# Side-chain substitutions in a minibinder for a BrnT family toxin

How does a small protein grip a surface that water already solvates well? This site on a BrnT family toxin from the Terrabacteria group is crowded with flexible lysines and arginines, with a few nonpolar side chains between them. A binder must compensate for the water it displaces from each polar group.

Target sequence: MQFEWDDAKNDINIRKHGIDFADVPVMFQSPMLVDLDDRTEYGEERWIGIGPFHMIIAVVIYTERGEHRIRIISARKATKYERQRYEQAYPY

Starting minibinder, 75 residues: DEEEFRQFNEQMERAEERVDALGLNFALDLSNEPNRVYVEVYSRDGRHRFNGFASIDADELKALADRLIAAVLAQ

Modelled complex:
């Protein structure tokens, strides 16, 4: 699995959310709740993954670019609702 | 511009505080498009959701957040 991102967006993400995209690949090593992100107006399919990130539940927005390639767009802490969704799906 | 980014972040924090005080959820995500964010405000139970796009600009973010909050509260 290969991961890529825009460096300028990573800088913004670090400043806003305190999460470095370089650390985000660890999230893909555990089960995640994954939904299609239908908020885009341009028809680009993006995915929303909710899952463990170090000691918290986080959300990653990403696209798949062919086989075994993931582009990270955004990463942040899960909202209370999103964390509860994850915990209900994976209570143990 | 560093000053513009700082003002944007301050407005994001204010919006998050207002949304939290109302018992709602606030999410802001980066977009593939340059200088663009995606914002969503939704009810505590997740059933009423409203979203939109803004540039990385404090005035646009405030206007969007106000509109999304009003939309959720109208449900």
């Amino acid at each position: 699995m290969q991961f890529e991102w825009d460096d300028a967006k990573n800088d913004i993400n670090i400043r806003k959310h305190g999460i470095d995209f370089a650390d985000v690949p660890v999230m893909f090593q555990s089960p995640m709740l994954v939904d299609l992100d239908d908020r885009t107006e341009y028809g680009e399919e993006r995915w929303i993954g909710i899952g463990p990130f170090h000691m918290i539940i986080a959300v990653v927005i990403y696209t798949e670019r062919g086989e075994h390639r993931i582009r990270i767009i955004s990463a942040r802490k899960a909202t209370k609702y999103e964390r509860q969704r994850y915990e209900q799906a994976y209570p143990y | 511009d560093e000053e513009e980014f700082r003002q944007f972040n301050e407005q994001m924090e204010r919006a998050e505080e207002r949304v939290d005080a109302l018992g709602l959820n606030f999410a802001l995500d980066l977009s593939n498009e340059p200088n663009r964010v995606y914002v969503e405000v939704y009810s505590r139970d997740g059933r009423h959701r409203f979203n939109g796009f803004a540039s990385i600009d404090a005035d646009e973010l405030k206007a969007l957040a106000d509109r999304l909050i009003a939309a959720v509260l109208a449900q």

All structures and binding effects here are computed, not measured. Each design is built on and compared with the reference, the best design so far. Residues belong to the binder unless marked as the target's.

## Glutamate in place of Phe5, aspartate in place of Asn32

Do these substitutions make the association less stable?

Result: No, it is predicted to become far more stable. On the first helix, Phe5 lies against target Ile12, Arg15 and Lys16; glutamate forms salt bridges with the latter two. In a loop, Asp32 exchanges hydrogen bonds to target Lys9 and Glu44 for a salt bridge with target Arg71. Charge pairing probably helps, though neither substitution can be credited alone. This design becomes the reference.

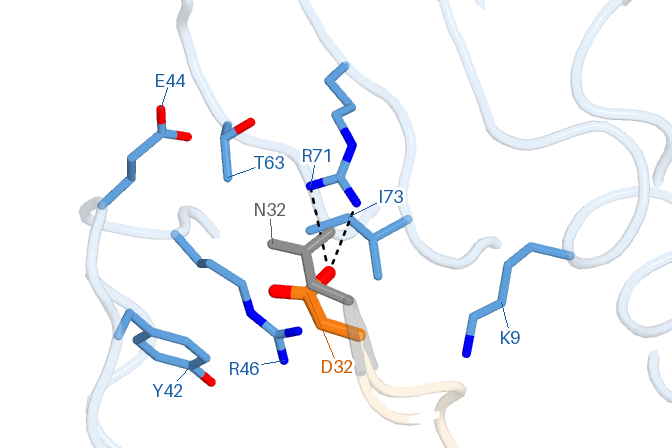
Aspartate (new, orange) in place of Asn32 (old, gray), with target residues in blue, including Glu44 and Arg71. Each close-up shows one of several predicted models, with close polar atoms joined by dashes; the text counts only contacts that most of the models share.

## Glutamine in place of Met12

Would glutamine here help or hurt the interaction?

Result: Hurt, and severely, by prediction. Met12, on the first helix, only grazes target Lys16 and His17, yet the variant has no reliable bound arrangement. Such light contacts do not explain the loss. Methionine stays.

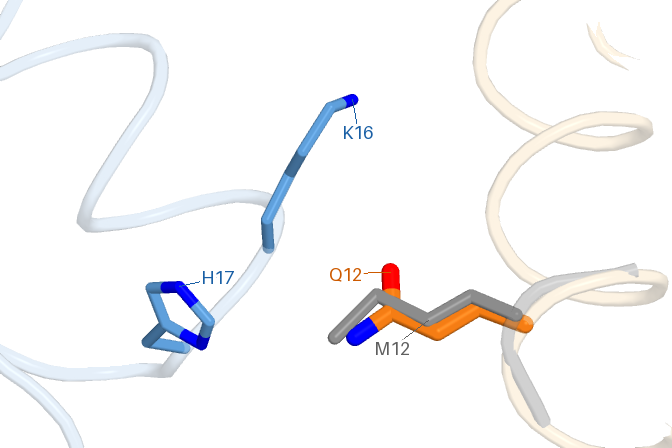
Glutamine in place of Met12, overlaid on the reference pose beside target Lys16 and His17.

## Leucine in place of Arg14, phenylalanine in place of Tyr42

In which direction does this pair push binding?

Result: Downward, as modelled. Helix position 14 makes no lasting target contact either way. On the second strand, Phe42 still rests against target Thr79 and Tyr81 but lacks the hydroxyl that hydrogen-bonds to the threonine. That plausibly contributes, although Tyr38 also loses contact with target Thr40. Neither substitution is kept.

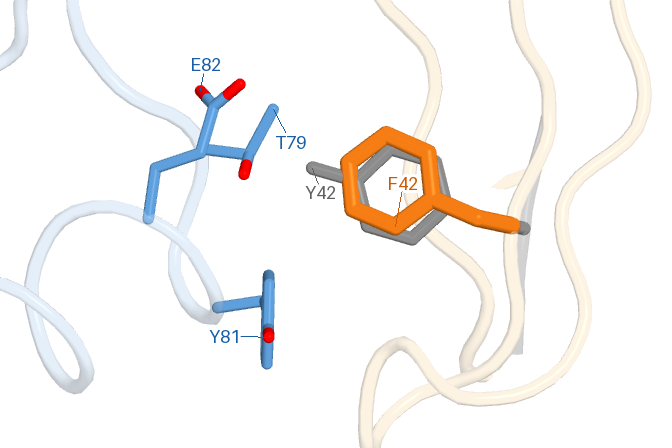
Phenylalanine in place of Tyr42, with target Thr79, Tyr81 and Glu82.

## Methionine in place of Glu5, isoleucine in place of Leu30

Is this change neutral for binding?

Result: No, it is predicted to be highly detrimental. The variant cannot be placed confidently. Methionine cannot form Glu5's salt bridges, and isoleucine, branching nearer the backbone, may fit poorly where the first strand's Leu30 nestles among target Lys9, Ile12, Asn13 and Ser74. The reference stands.

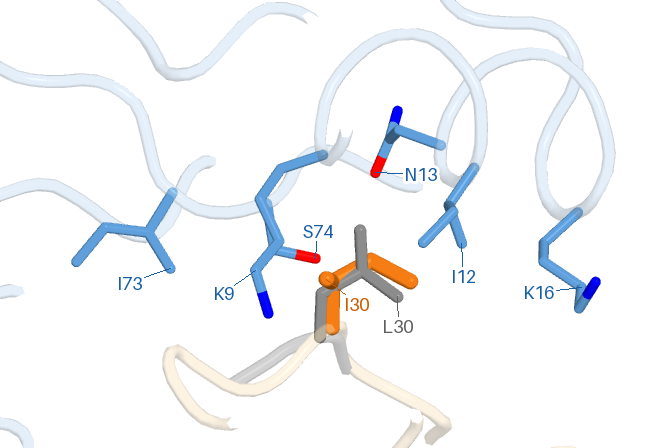
Isoleucine in place of Leu30, with target Lys9, Ile12, Asn13 and Ser74.

## Tyrosine in place of Ala27, aspartate in place of Tyr38

Do these substitutions make the binder stick better?

Result: No, predicted binding is much worse. Ala27, on the first strand, brushes target Arg76 and Thr79, while Tyr38, on the second, lies against target Arg39, Thr40 and Arg46. No dependable complex emerges, so crowding at 27 and lost packing at 38 are only possibilities. Both substitutions are dropped.

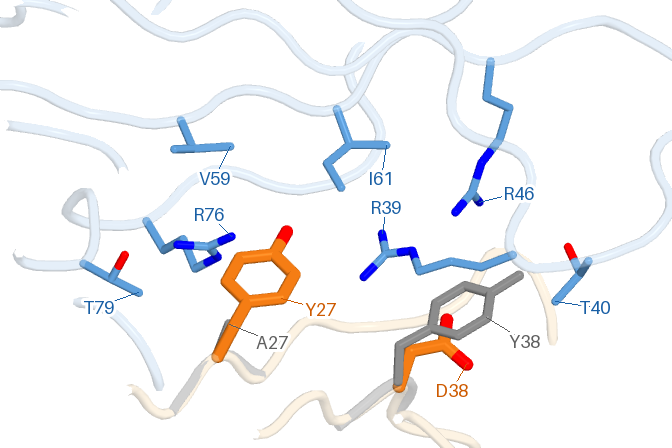
Tyrosine in place of Ala27 and aspartate in place of Tyr38, overlaid on the reference pose near target Arg39, Thr40 and Arg76.

## Glutamine in place of Leu28

Does glutamine here make the association less stable?

Result: Yes, computed stability falls sharply. Leu28, on the first strand, hydrogen-bonds through its backbone to target His17. Glutamine has the same backbone, yet its placement on the target is uncertain; perhaps the nonpolar side chain holds the strand in position. Leucine stays.

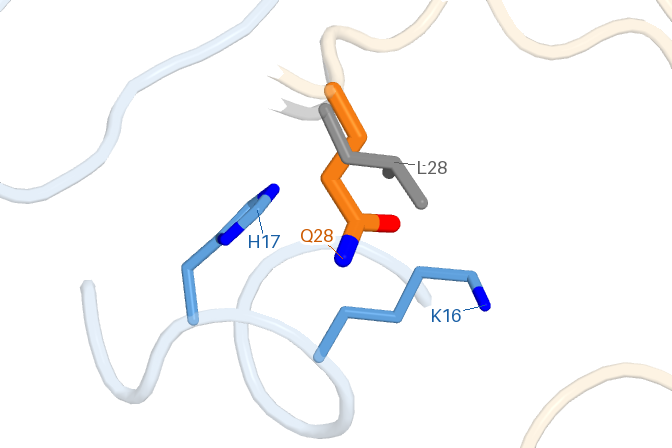
Glutamine in place of Leu28, with target Lys16 and His17.

## Glycine in place of Asn51

Would glycine help or hurt the interaction?

Result: Neither, really, according to the prediction. Asn51, on the third strand, scarcely reaches target Arg39, so there seems little to lose when glycine gives up that contact. Tyr38 also lets go of target Thr40 without evident cost. The reference is unchanged.

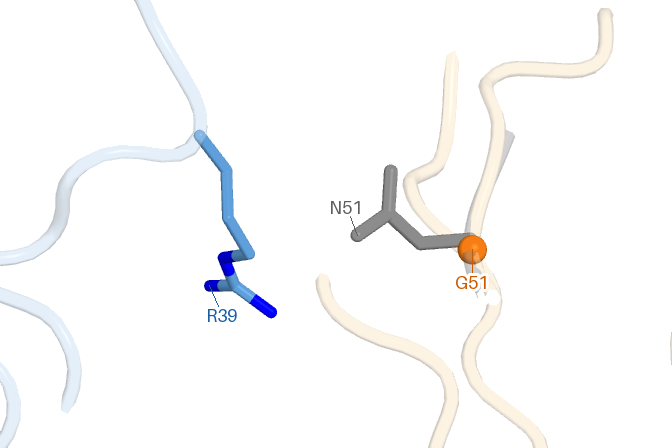
Glycine in place of Asn51, with target Arg39.

## Aspartate in place of Glu5, threonine in place of Ser31

Which way do these substitutions push binding?

Result: Upward, as computed. The shorter Asp5 keeps the salt bridges to target Arg15 and Lys16, and loop residue Thr31 keeps the backbone hydrogen bond to target Lys9. Asn9 gains a hydrogen bond to the backbone of target Arg15, while Tyr38 loses target Thr40. The helix may sit more snugly, but either substitution could be responsible. Both enter the reference.

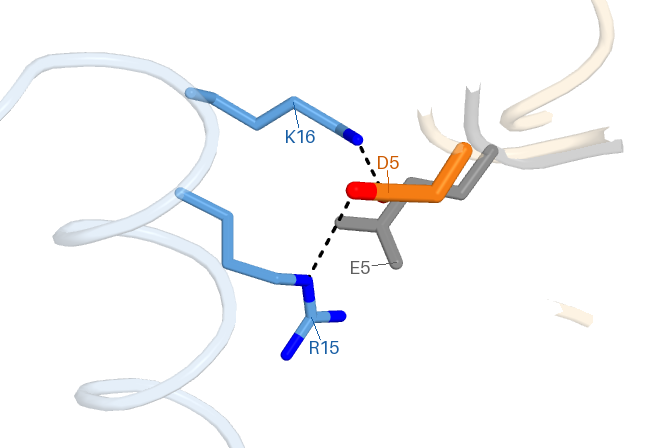
Aspartate in place of Glu5, with target Arg15 and Lys16.

## Phenylalanine in place of Asp32

Is phenylalanine here neutral as far as binding goes?

Result: No, it is expected to be detrimental. In the reference, Asp32 pairs with target Arg46, despite the like charge of target Glu44 nearby. The ring touches both, plus target Tyr42, Thr63 and Ile73, but this broader packing apparently cannot replace the salt bridge. Aspartate stays.

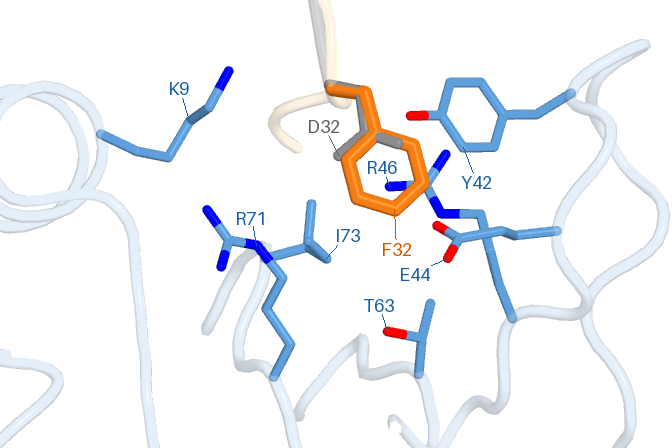
Phenylalanine in place of Asp32, with target Tyr42, Glu44, Arg46 and Ile73.

## Histidine in place of Asn25, tryptophan in place of Gly46

Does this pair improve the binder's grip?

Result: No, modelled binding is far worse. Asn25, on the first strand, hydrogen-bonds to the backbone of target Lys80 and Tyr81, and loop residue Gly46 just reaches that tyrosine. The variant has no trustworthy pose. Histidine may break those bonds, or tryptophan may strain the loop. Neither is kept.

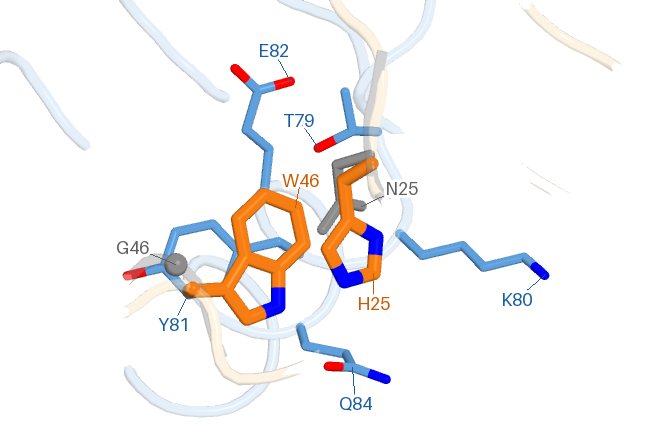
Histidine in place of Asn25 and tryptophan in place of Gly46, overlaid on the reference pose near target Lys80 and Tyr81.

## Aspartate in place of Phe53

Does aspartate here destabilize the association?

Result: No, predicted stability is about the same. Phe53, on the third strand, only skims target Arg39, and aspartate makes no persistent contact, though Tyr38 regains packing against target Thr40. An acid without a partner seems to add little. The reference stands.

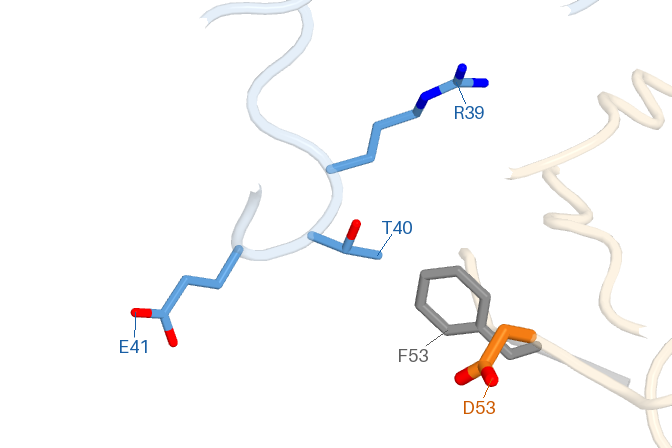
Aspartate in place of Phe53, with target Arg39, Thr40 and Glu41.

## Leucine in place of Tyr38

Would leucine help or hurt the interaction?

Result: Help, by prediction. Like tyrosine, leucine lies against target Arg39, and its strand neighbour Glu40 now gains a salt bridge to that arginine. The smaller side chain may support the arginine's hydrocarbon stem while letting its charged tip reach the acid. Leu38 joins the reference.

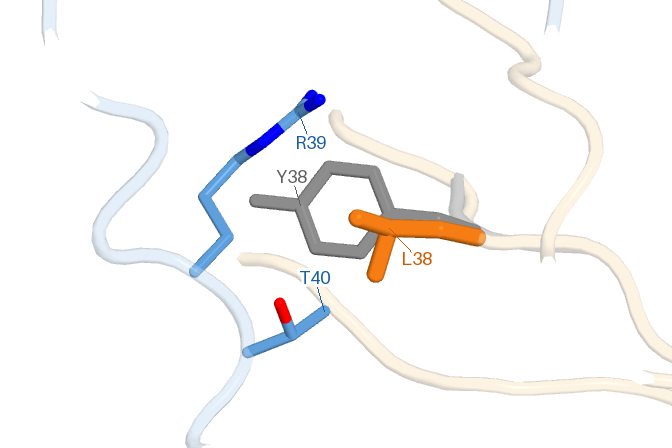
Leucine in place of Tyr38, with target Arg39 and Thr40.

## Glutamate in place of Pro34

In which direction does glutamate push binding?

Result: Nowhere; predicted binding stays put. Either residue at this loop position only grazes target Lys9 and Ile12, and the added charge forms no salt bridge. Proline stays.

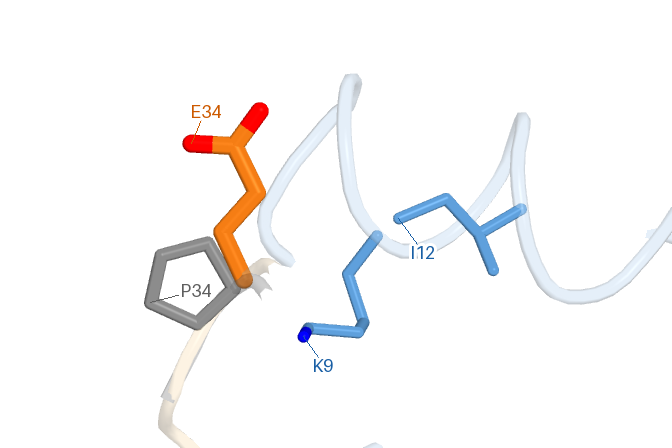
Glutamate in place of Pro34, with target Lys9 and Ile12.

## Lysine in place of Tyr42

Is lysine here a neutral change?

Result: No, it is computed to be very detrimental. Lysine still touches target Tyr81 but loses the hydrogen bond and packing with target Thr79. Contacts from Asn25 and Leu28 and the Glu40 salt bridge also disappear. A flexible cation probably substitutes poorly for a hydroxyl-bearing ring at this positive site. Tyrosine stays.

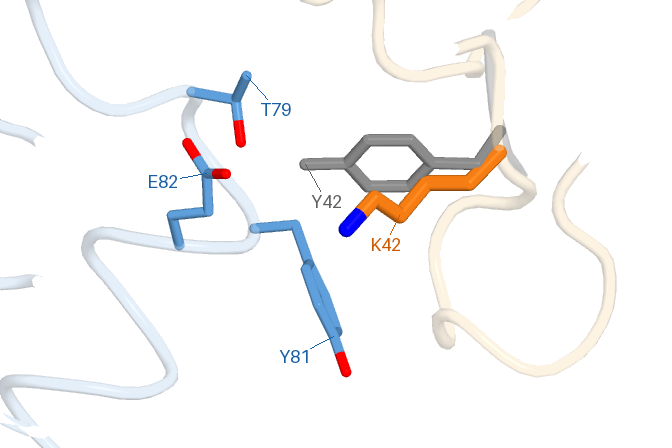
Lysine in place of Tyr42, with target Thr79, Tyr81 and Glu82.

## Histidine in place of Leu30, aspartate in place of Glu33

Does this design stick better to the target?

Result: No, it is expected to bind far worse. His30 keeps the backbone hydrogen bond to target Ser74, but its packing shifts from target Lys9 to Lys16. Loop residue 33 loses its backbone bond to target Lys9, Asp32 gains one, and Leu28 stops packing against target His17. A polar ring may suit leucine's niche poorly, though its effect is not isolated. Neither substitution is kept.

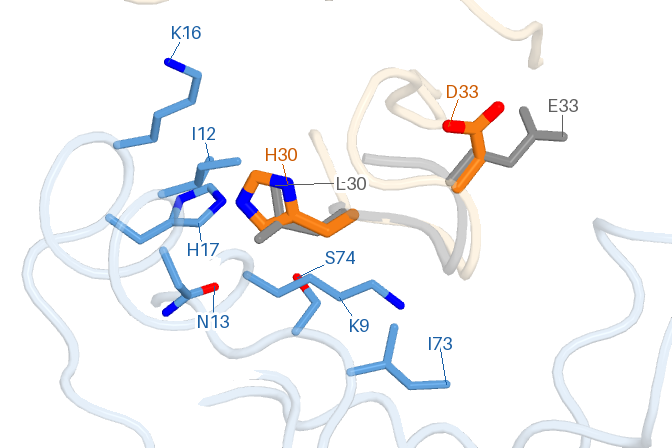
Histidine in place of Leu30 and aspartate in place of Glu33, with target Lys9, Ile12, Lys16 and Ser74.

## Histidine in place of both Arg36 and Leu38

Do two histidines make the association less stable?

Result: Yes, much less stable in the prediction. On the second strand, position 36 has no lasting target contact before or after, and His38 still meets target Arg39. Leu28 loses its packing against target His17, but the contacts do not account well for so large a drop. The reference stands.

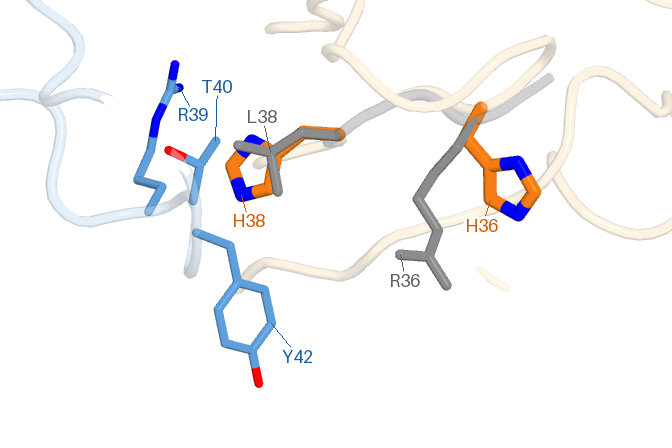
Histidine in place of Arg36 and Leu38, with target Arg39, Thr40 and Tyr42.

## Tryptophan in place of Thr31, histidine in place of Glu33

Would these loop substitutions help or hurt?

Result: Hurt, as modelled. Trp31 retains the backbone hydrogen bond to target Lys9 and adds packing against target Thr40 and Arg46, whereas His33 loses its own bond to that lysine. The added bulk may not make up for a less well anchored loop. Both are dropped.

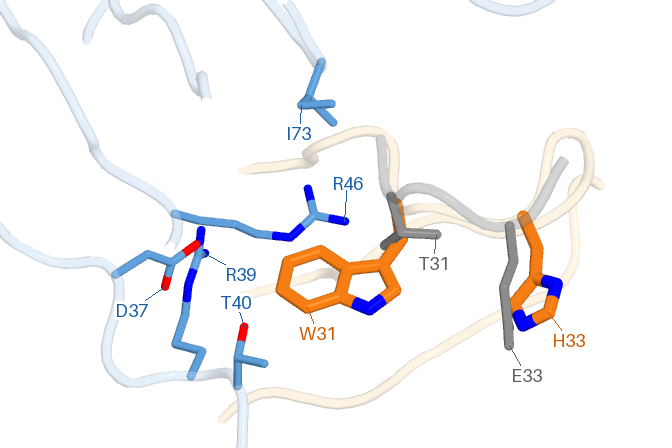
Tryptophan in place of Thr31 and histidine in place of Glu33, with target Thr40 and Arg46.

## Glutamine in place of Asp20

Which way does glutamine here move binding?

Result: Neither way; computed binding is about the same. Asp20, on the first helix, hardly reaches target Lys80, and glutamine holds no contact, so this charge appears peripheral. Aspartate stays.

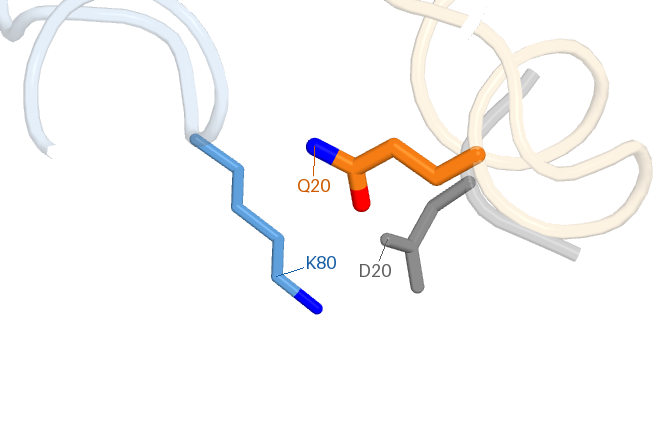
Glutamine in place of Asp20, with target Lys80.

## Glutamine in place of Thr31, tryptophan in place of Glu40

Is this pair neutral for binding?

Result: No, it is predicted to be strongly detrimental. In the reference, Thr31 bonds through its backbone to target Lys9 and Glu40 pairs with target Arg39. Tryptophan cannot make that salt bridge, a plausible cause, but with two substitutions and no reliable pose the blame is uncertain. Neither is kept.

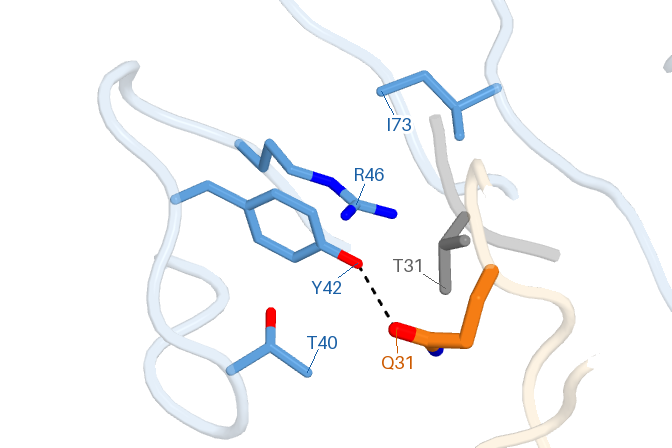
Glutamine in place of Thr31, with target Thr40, Tyr42, Arg46 and Ile73.

## What does this target want from a binder?

The best design overall carries Asp5, Thr31, Asp32 and Leu38. It has a confidently modelled interface and is predicted to bind far better than the start.

Its sequence: DEEEDRQFNEQMERAEERVDALGLNFALDLTDEPNRVLVEVYSRDGRHRFNGFASIDADELKALADRLIAAVLAQ

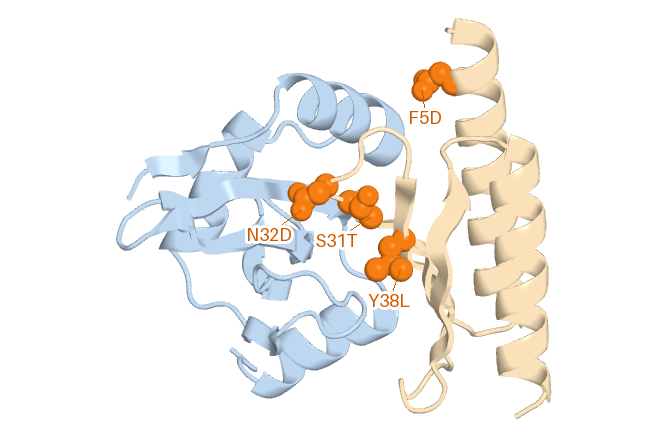
The whole final complex, with the target pale blue, the binder pale orange and side chains that differ from the start as orange spheres.

The predictions favor acids that reach specific positive partners: Asp5 with target Arg15 and Lys16, Asp29 with target Arg39 and Arg76, Asp32 with target Arg46 and Arg71, and Glu40 with target Arg39. Asp29 is never varied, so its role rests on the modelled structure. Adding or removing an acid at peripheral positions 20, 34 and 53 matters little.

They also favor leucines at 28, 30 and 38, a tyrosine at 42 that both packs and hydrogen-bonds, and a small amide at 25 facing the target's backbone. Backbone hydrogen bonds from residues 28, 30, 31 and 33 line up the first strand and its loop.

They disfavor glutamine at 12 or 28, phenylalanine at 32, and phenylalanine or lysine at 42. Less certainly, because the evidence comes from paired substitutions, they warn against replacing Asn25, Leu30, Glu33 or Glu40, and against aspartate or histidine at 38. Overall, they favor keeping well-placed salt bridges and hydrogen bonds over trading them for bulk.